A phenylalanine stands out among the leucines and charged side chains of a mostly helical site on the target, the flagellar protein FliJ from Lactobacillaceae. The binder is a 69-residue miniprotein that lays two helices against this surface. All structures and binding outcomes here are computed rather than measured.

Target sequence: MGKFNFTLEKLLDFRRENEDSLKQEYTTLVSELSLKERKINELLSEKKSLMYSIEPTVGRMQIQRNYLDEINQQVNRLRLESLELQKGLAELLERLVGAQQERKVLEKLETKQKDEFDLRLAHEEQKELDEFANRRILKGGENYG

Starting binder: SDDDDGDGGNSPAARRSEAAIAPKEAETNRITPMLIEYKKEGDPANKPEVARLNKRARALVAAFRRLLD

Predicted complex (target, then binder):
Amino acid sequence: MGKFNFTLEKLLDFRRENEDSLKQEYTTLVSELSLKERKINELLSEKKSLMYSIEPTVGRMQIQRNYLDEINQQVNRLRLESLELQKGLAELLERLVGAQQERKVLEKLETKQKDEFDLRLAHEEQKELDEFANRRILKGGENYG
Amino acid sequence: SDDDDGDGGNSPAARRSEAAIAPKEAETNRITPMLIEYKKEGDPANKPEVARLNKRARALVAAFRRLLD
């Protein structure tokens, strides 16, 4: 009886790596979403500032309107991209929860095998002590045999 | 004096459980290197097979755990 060896250790290692990979992907998508949301807020602030400015000529008013239209189009594009990222994050979270459950099942199995190993080791050590004591008794009584 | 009739360590239920465990353990350990290699390659063409192997591994681990309980 040597040292403990979990029979599915390589699968457990693989499940841990998969969970870590999903965590990294999740963090990356959260960062991308935060950047898009910050850009939307910057564009909305710029739009607000332009809407309160007074332009002195019809020509400058038209340039402003064209620029406001460009801002609106960019905000709409960013909002659609953010919705796609949010869908991706929801799907990734489901996969991450699944990966955590798979890792936990294997960790519980490892703990069960370790506990059984420790019990067998303790039982074998007690058996050896009992056999050693019995040999001493038999040795003292074997004068005839 | 030796009056014990044996113990639960070699009961018929324990022997049946061990005999049922070994094939599942062997198949799980056969599948694991395949999953590791497919992940290293990262080829999208292997996605259906990776999904099938992962589903099989999950089923085997669940069955293995129930047999130990």

The binder's first helix runs past target Thr7, Leu8, Lys10, Leu11 and Phe14, while its second reaches Arg15 and the stretch from Glu102 to Lys112. Each variant is made from and compared with the baseline, meaning the best design so far.

## Variant 1: position 29

Mutating binder asparagine 29 to tyrosine sends computed binding sharply down. Asn29 hydrogen-bonds to the backbone of target Thr7, and the much larger ring probably cannot reproduce that geometry. The variant has no reliable bound structure in which to check this.

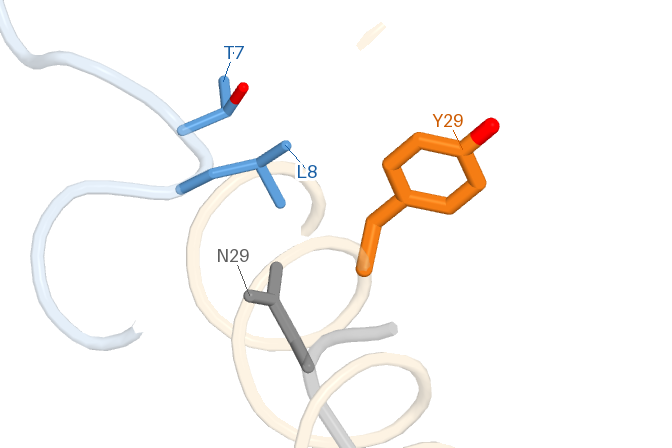
Asparagine 29 to tyrosine, overlaid on the baseline pose, with the old side chain gray, the new one orange and target Thr7 and Leu8 blue. Dashes in these pictures mark polar contacts in a single prediction; the text goes by what most predictions agree on, which may be fewer bonds.

## Variant 2: position 68

Changing binder leucine 68 to aspartate is predicted to destabilize the complex severely. Leu68 rests against target Lys112, whereas the mutant cannot be placed with confidence. Lysine has a long hydrocarbon stem, and covering it may matter more here than offering an opposite charge.

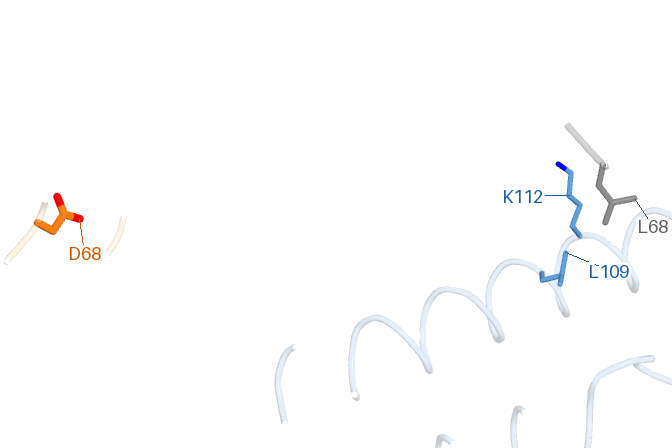
Leucine 68 to aspartate on the baseline pose, beside target Leu109 and Lys112.

## Variant 3: position 68

Binder leucine 68 to glutamate scores far below the baseline. No convincing arrangement replaces the packing against target Lys112. Glutamate reaches one carbon further than aspartate, so short reach alone is unlikely to explain the previous result.

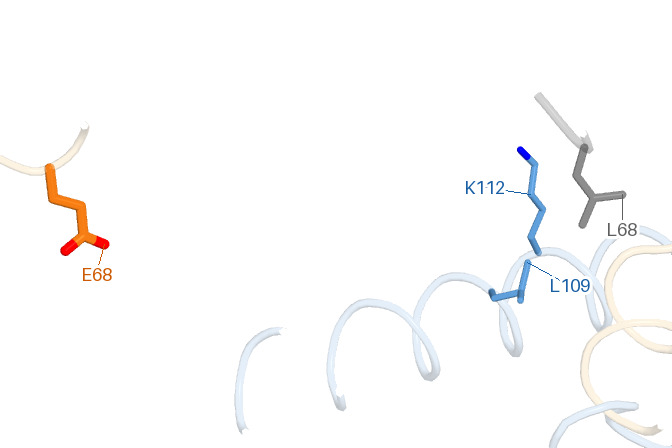
Leucine 68 to glutamate on the baseline pose, beside target Leu109 and Lys112.

## Variant 4: position 32

For binder threonine 32 to tryptophan, the predicted effect is strongly negative. The small threonine fits against target Lys10 and Leu11. With tryptophan the binder's placement becomes uncertain, plausibly because the indole holds the helices apart.

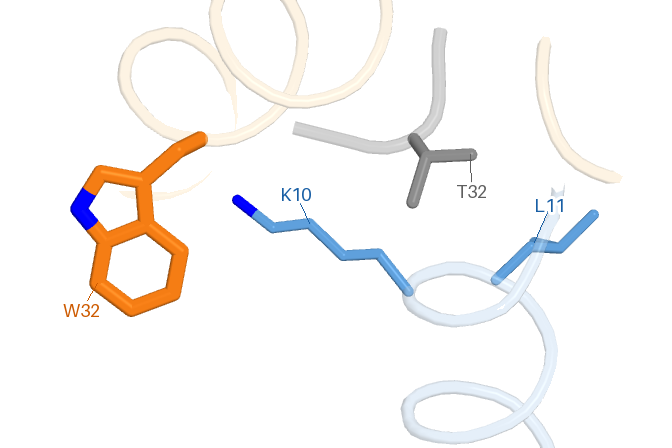
Threonine 32 to tryptophan, overlaid near target Lys10 and Leu11.

## Variant 5: position 64

Taking binder phenylalanine 64 to tryptophan brings computed binding down steeply. Phe64 spans target Leu8 and Leu109, but the mutant's contacts cannot be trusted. Both side chains are aromatic, which points to size or shape as the problem.

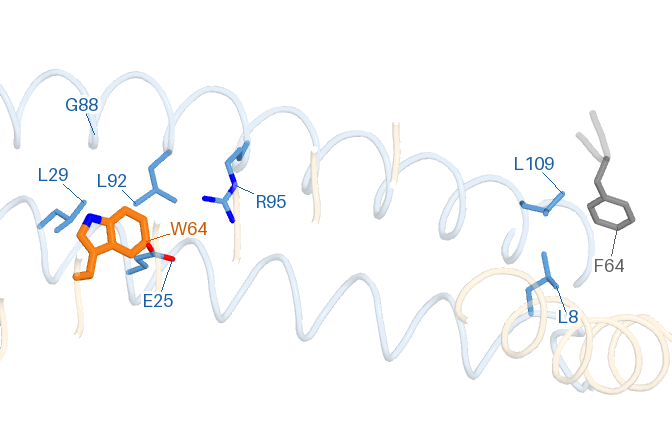
Phenylalanine 64 to tryptophan, overlaid among target residues including Leu8 and Leu109.

## Variant 6: position 29

Binder asparagine 29 to glutamine is predicted to destabilize the complex greatly, leaving no well-defined binding mode. Glutamine keeps the amide and adds just one methylene. Together with the tyrosine result, this suggests that the hydrogen bond to the target's Thr7 backbone needs a short side chain.

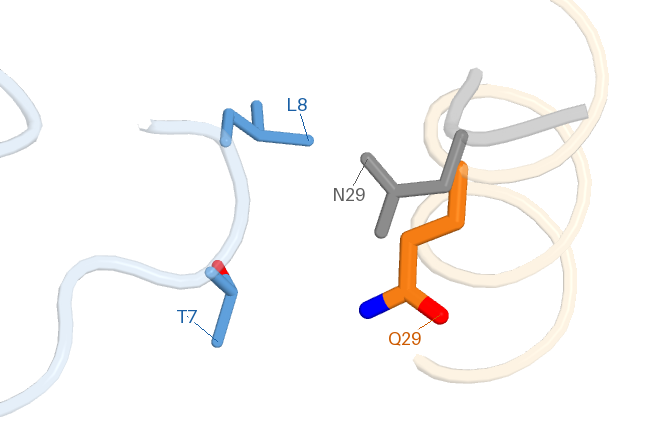
Asparagine 29 to glutamine, overlaid near target Thr7 and Leu8.

## Variant 7: position 57

The mutation of binder alanine 57 to tryptophan scores far below the baseline. Ala57 only grazes target Arg15. A ring could in principle stack on that arginine, but no credible complex emerges, perhaps for lack of room.

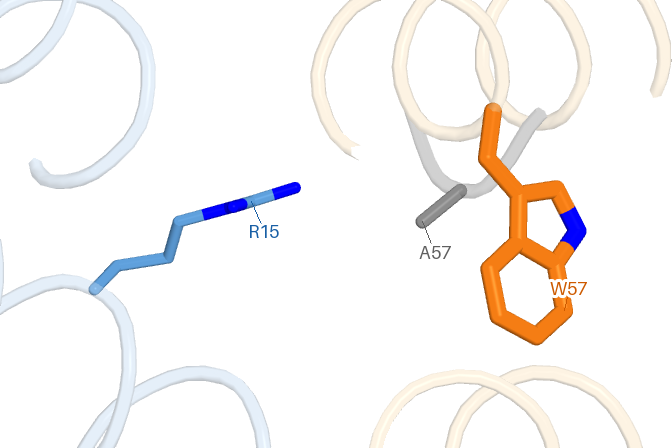
Alanine 57 to tryptophan on the baseline pose, with target Arg15.

## Variant 8: position 57

Switching binder alanine 57 to glutamate has a large negative predicted effect. The glancing contact with target Arg15 gives way to an uncertain pose, with no evidence of a salt bridge. Two very different replacements fare alike, so alanine's small size may be what counts.

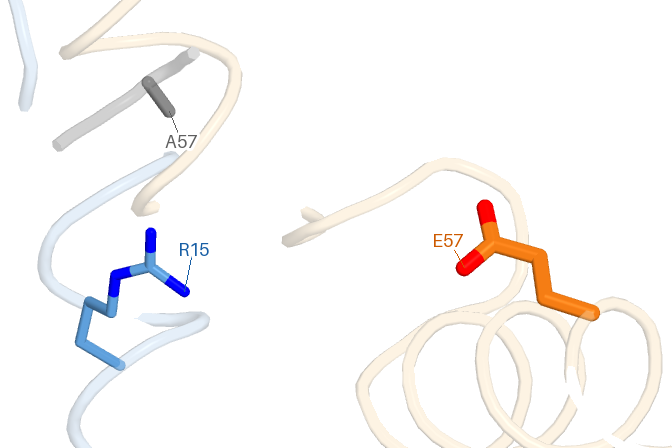
Alanine 57 to glutamate on the baseline pose, with target Arg15.

## Variant 9: position 36

With binder isoleucine 36 to leucine, computed binding goes down. Ile36 lies against target Phe14, and the mutant no longer docks convincingly. The two side chains are equal in size, so the position of the branch probably matters for fitting the ring.

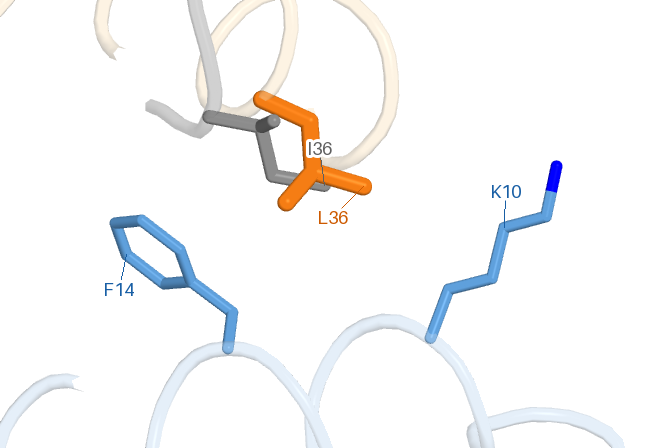
Isoleucine 36 to leucine, with target Lys10 and Phe14.

## Variant 10: position 17

Mutating binder serine 17 to arginine sends computed binding sharply up. Serine has no lasting contact with the target, while arginine reaches Glu116 and forms a salt bridge, likely anchoring this end of the first helix.

Elsewhere, binder Glu18 pairs with target Arg120, binder Lys39 hydrogen-bonds to target Asn18, and binder Arg58 no longer sits close to the like charge of target Arg15. These shifts may share in the gain. Arg17 joins the baseline.

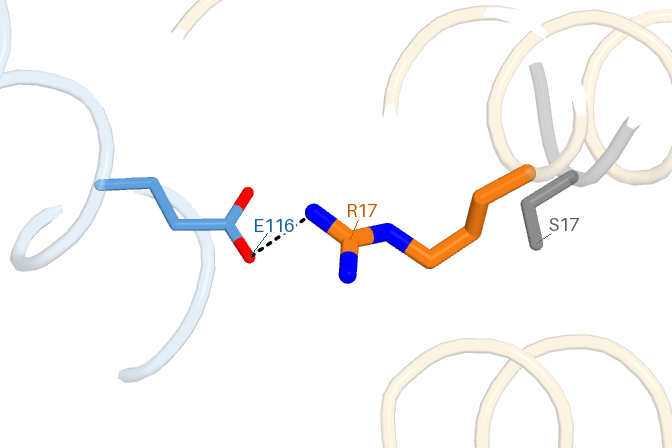
Serine 17 to arginine, with target Glu116.

## Variant 11: position 65

Changing binder arginine 65 to leucine is predicted to stabilize the complex. The arginine holds a positive charge near target Lys108, whereas leucine nestles against Lys108, Leu109 and Lys112. Relief of repulsion and added nonpolar contact apparently outweigh two losses: the salt bridge from binder Glu18 to target Arg120, and a backbone hydrogen bond from binder Leu68 to target Lys112. Leu65 is carried forward.

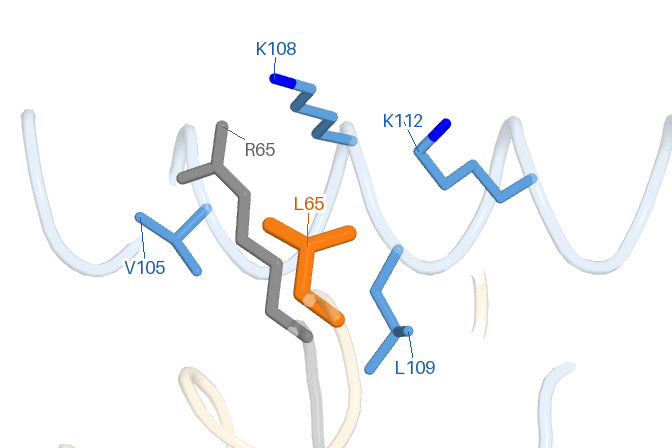
Arginine 65 to leucine, with target Val105, Lys108, Leu109 and Lys112.

## Variant 12: position 9

Binder glycine 9 to asparagine scores about level with the baseline. Asparagine touches target Arg120, where glycine has no regular partner, but a contact from a presumably mobile loop may be worth little. Gly9 stays.

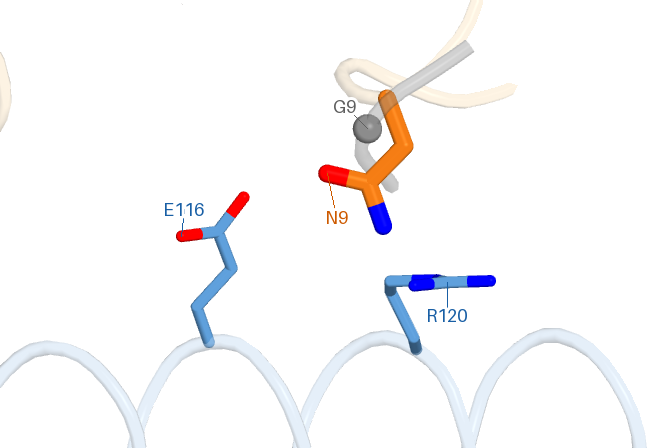
Glycine 9 to asparagine, with target Glu116 and Arg120.

## Variant 13: position 7

For binder aspartate 7 to leucine, the predicted effect is neutral. This loop residue trades a faint contact with target His123 for faint ones with Leu119 and Arg120, probably burying little surface. Binder Lys39 also loses its hydrogen bond to target Asn18. The mutation is not kept.

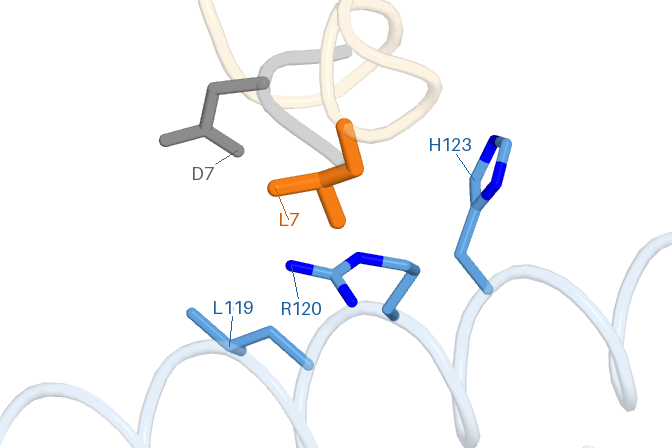
Aspartate 7 to leucine, with target Leu119, Arg120 and His123.

## Variant 14: position 18

Taking binder glutamate 18 to lysine leaves computed binding essentially unchanged. Neither side chain engages the target consistently in this background, which may be why reversing the charge is tolerated. Binder Asp7 gains a contact with target His123, without evident benefit. Glu18 remains.

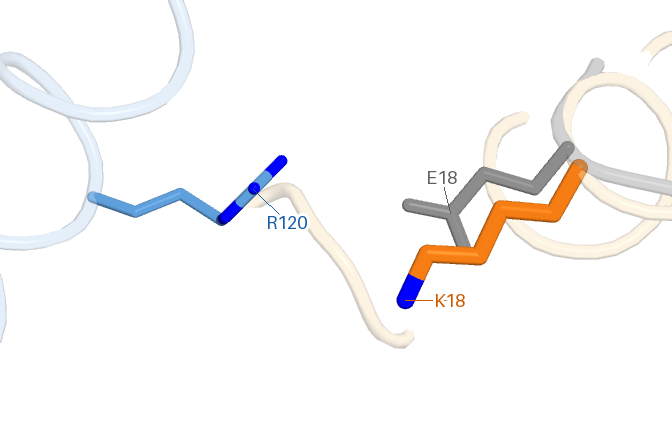
Glutamate 18 to lysine, with target Arg120.

## Variant 15: position 68

Binder leucine 68 to lysine is predicted to destabilize the complex severely. In the current baseline, Leu68 contacts target Leu109 and Lys112, while the mutant finds no dependable fit. Charges of both signs now do badly here, suggesting that the position needs nonpolar packing.

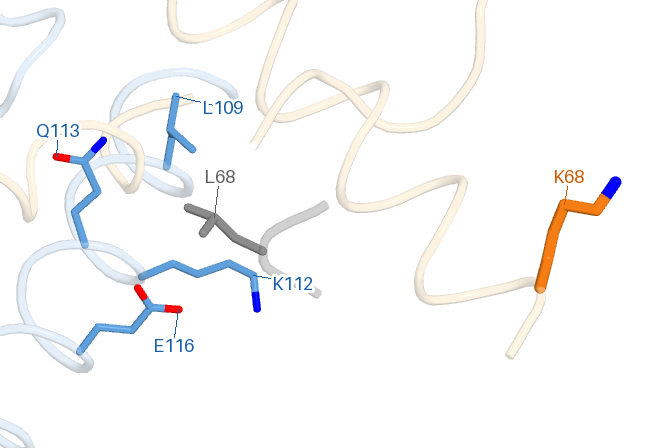
Leucine 68 to lysine, overlaid near target Leu109, Lys112, Gln113 and Glu116.

## Variant 16: position 32

Switching binder threonine 32 to glutamine drives computed binding far down. The fit against target Lys10 and Leu11 gives way to an ill-defined complex. Like tryptophan, glutamine extends further than threonine, so the space seems suited to a compact residue.

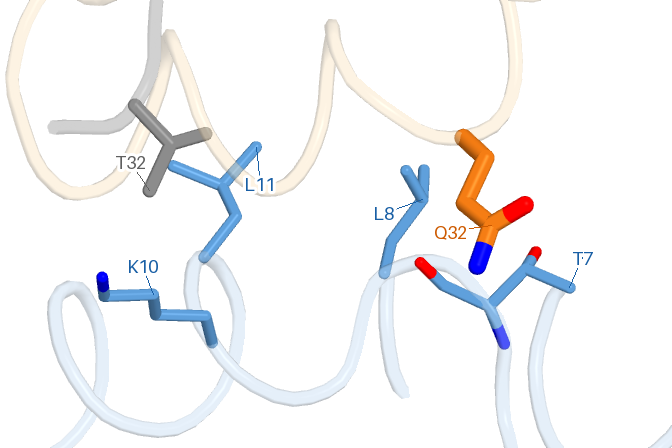
Threonine 32 to glutamine, overlaid near target Thr7, Leu8, Lys10 and Leu11.

## Variant 17: position 64

The mutation of binder phenylalanine 64 to isoleucine scores above the baseline. Isoleucine keeps the contact with target Leu109 and gives up Leu8. Binder Glu25 moves its hydrogen bond from target Thr7 to Gln113, binder Leu68 shifts from target Leu109 to Gln113, and binder Glu18 regains its salt bridge with target Arg120.

A smaller hydrophobic residue may let the helices settle more comfortably, which would also fit the poor result for tryptophan. Ile64 enters the baseline.

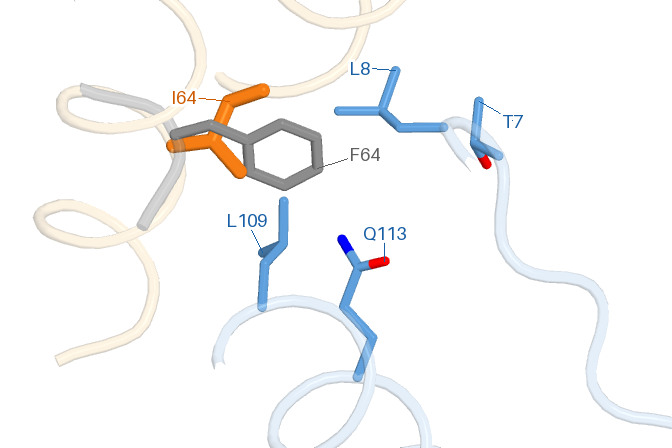
Phenylalanine 64 to isoleucine, with target Thr7, Leu8, Leu109 and Gln113.

## Variant 18: position 28

For binder threonine 28 to tyrosine, the predicted effect is strongly negative. Thr28 sits against target Leu8, and the mutant's position on the target is unresolved. Crowding by the large ring is a plausible cause, and Thr28 stays.

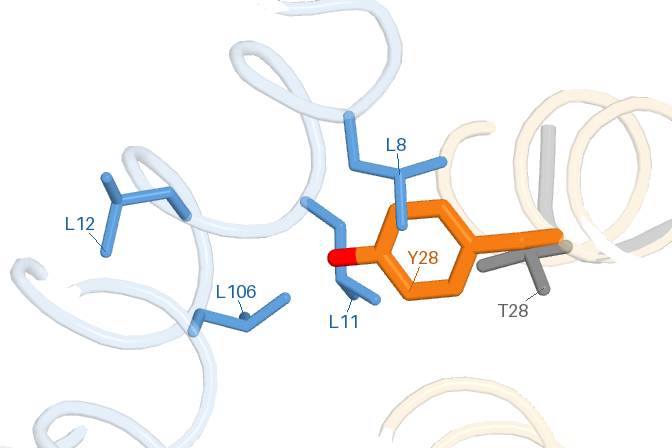
Threonine 28 to tyrosine, overlaid near target Leu8, Leu11, Leu12 and Leu106.

## The best design

Variant 17 ranks highest, with computed binding far above that of the start. It combines serine 17 to arginine, arginine 65 to leucine and phenylalanine 64 to isoleucine.

Final binder: SDDDDGDGGNSPAARRREAAIAPKEAETNRITPMLIEYKKEGDPANKPEVARLNKRARALVAAILRLLD

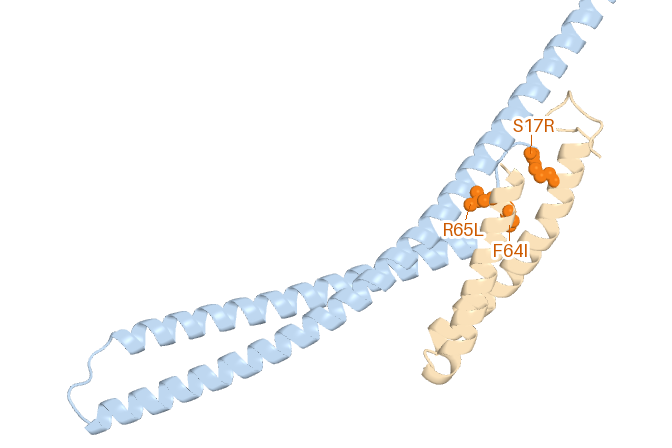
The final complex, with the target pale blue, the binder pale orange and the mutated side chains Arg17, Ile64 and Leu65 as orange spheres.

## What this target wants

Along the binder's first helix, the predictions favor compact, closely fitted side chains: Thr28 against target Leu8, Asn29 bonded to the target's Thr7 backbone, and Thr32 against target Lys10 and Leu11. Binder Leu35, Ile36 and Lys39 gather around target Phe14, with isoleucine preferred over leucine at 36.

On the second helix, they favor a small residue at 57 and aliphatic ones at 64, 65 and 68, covering target Leu109 and the neighboring Lys108 and Lys112. Binder Val61 extends this patch to target Leu106, though it is not varied.

Among the polar contacts, the clearest preference is for arginine at binder position 17, opposite target Glu116. Binder Glu25, Asn54, Arg58 and Asp69 pair with target Gln113, Arg15, Glu102 and Lys112 respectively, but their individual worth is untested. The changes tried at binder positions 7, 9 and 18 make little difference.

The predictions argue against larger side chains at binder positions 28, 29, 32 and 57, tryptophan at 64, arginine at 65, and either charge at 68. Even beside a charged target residue, a small or nonpolar side chain can be favored over the complementary charge.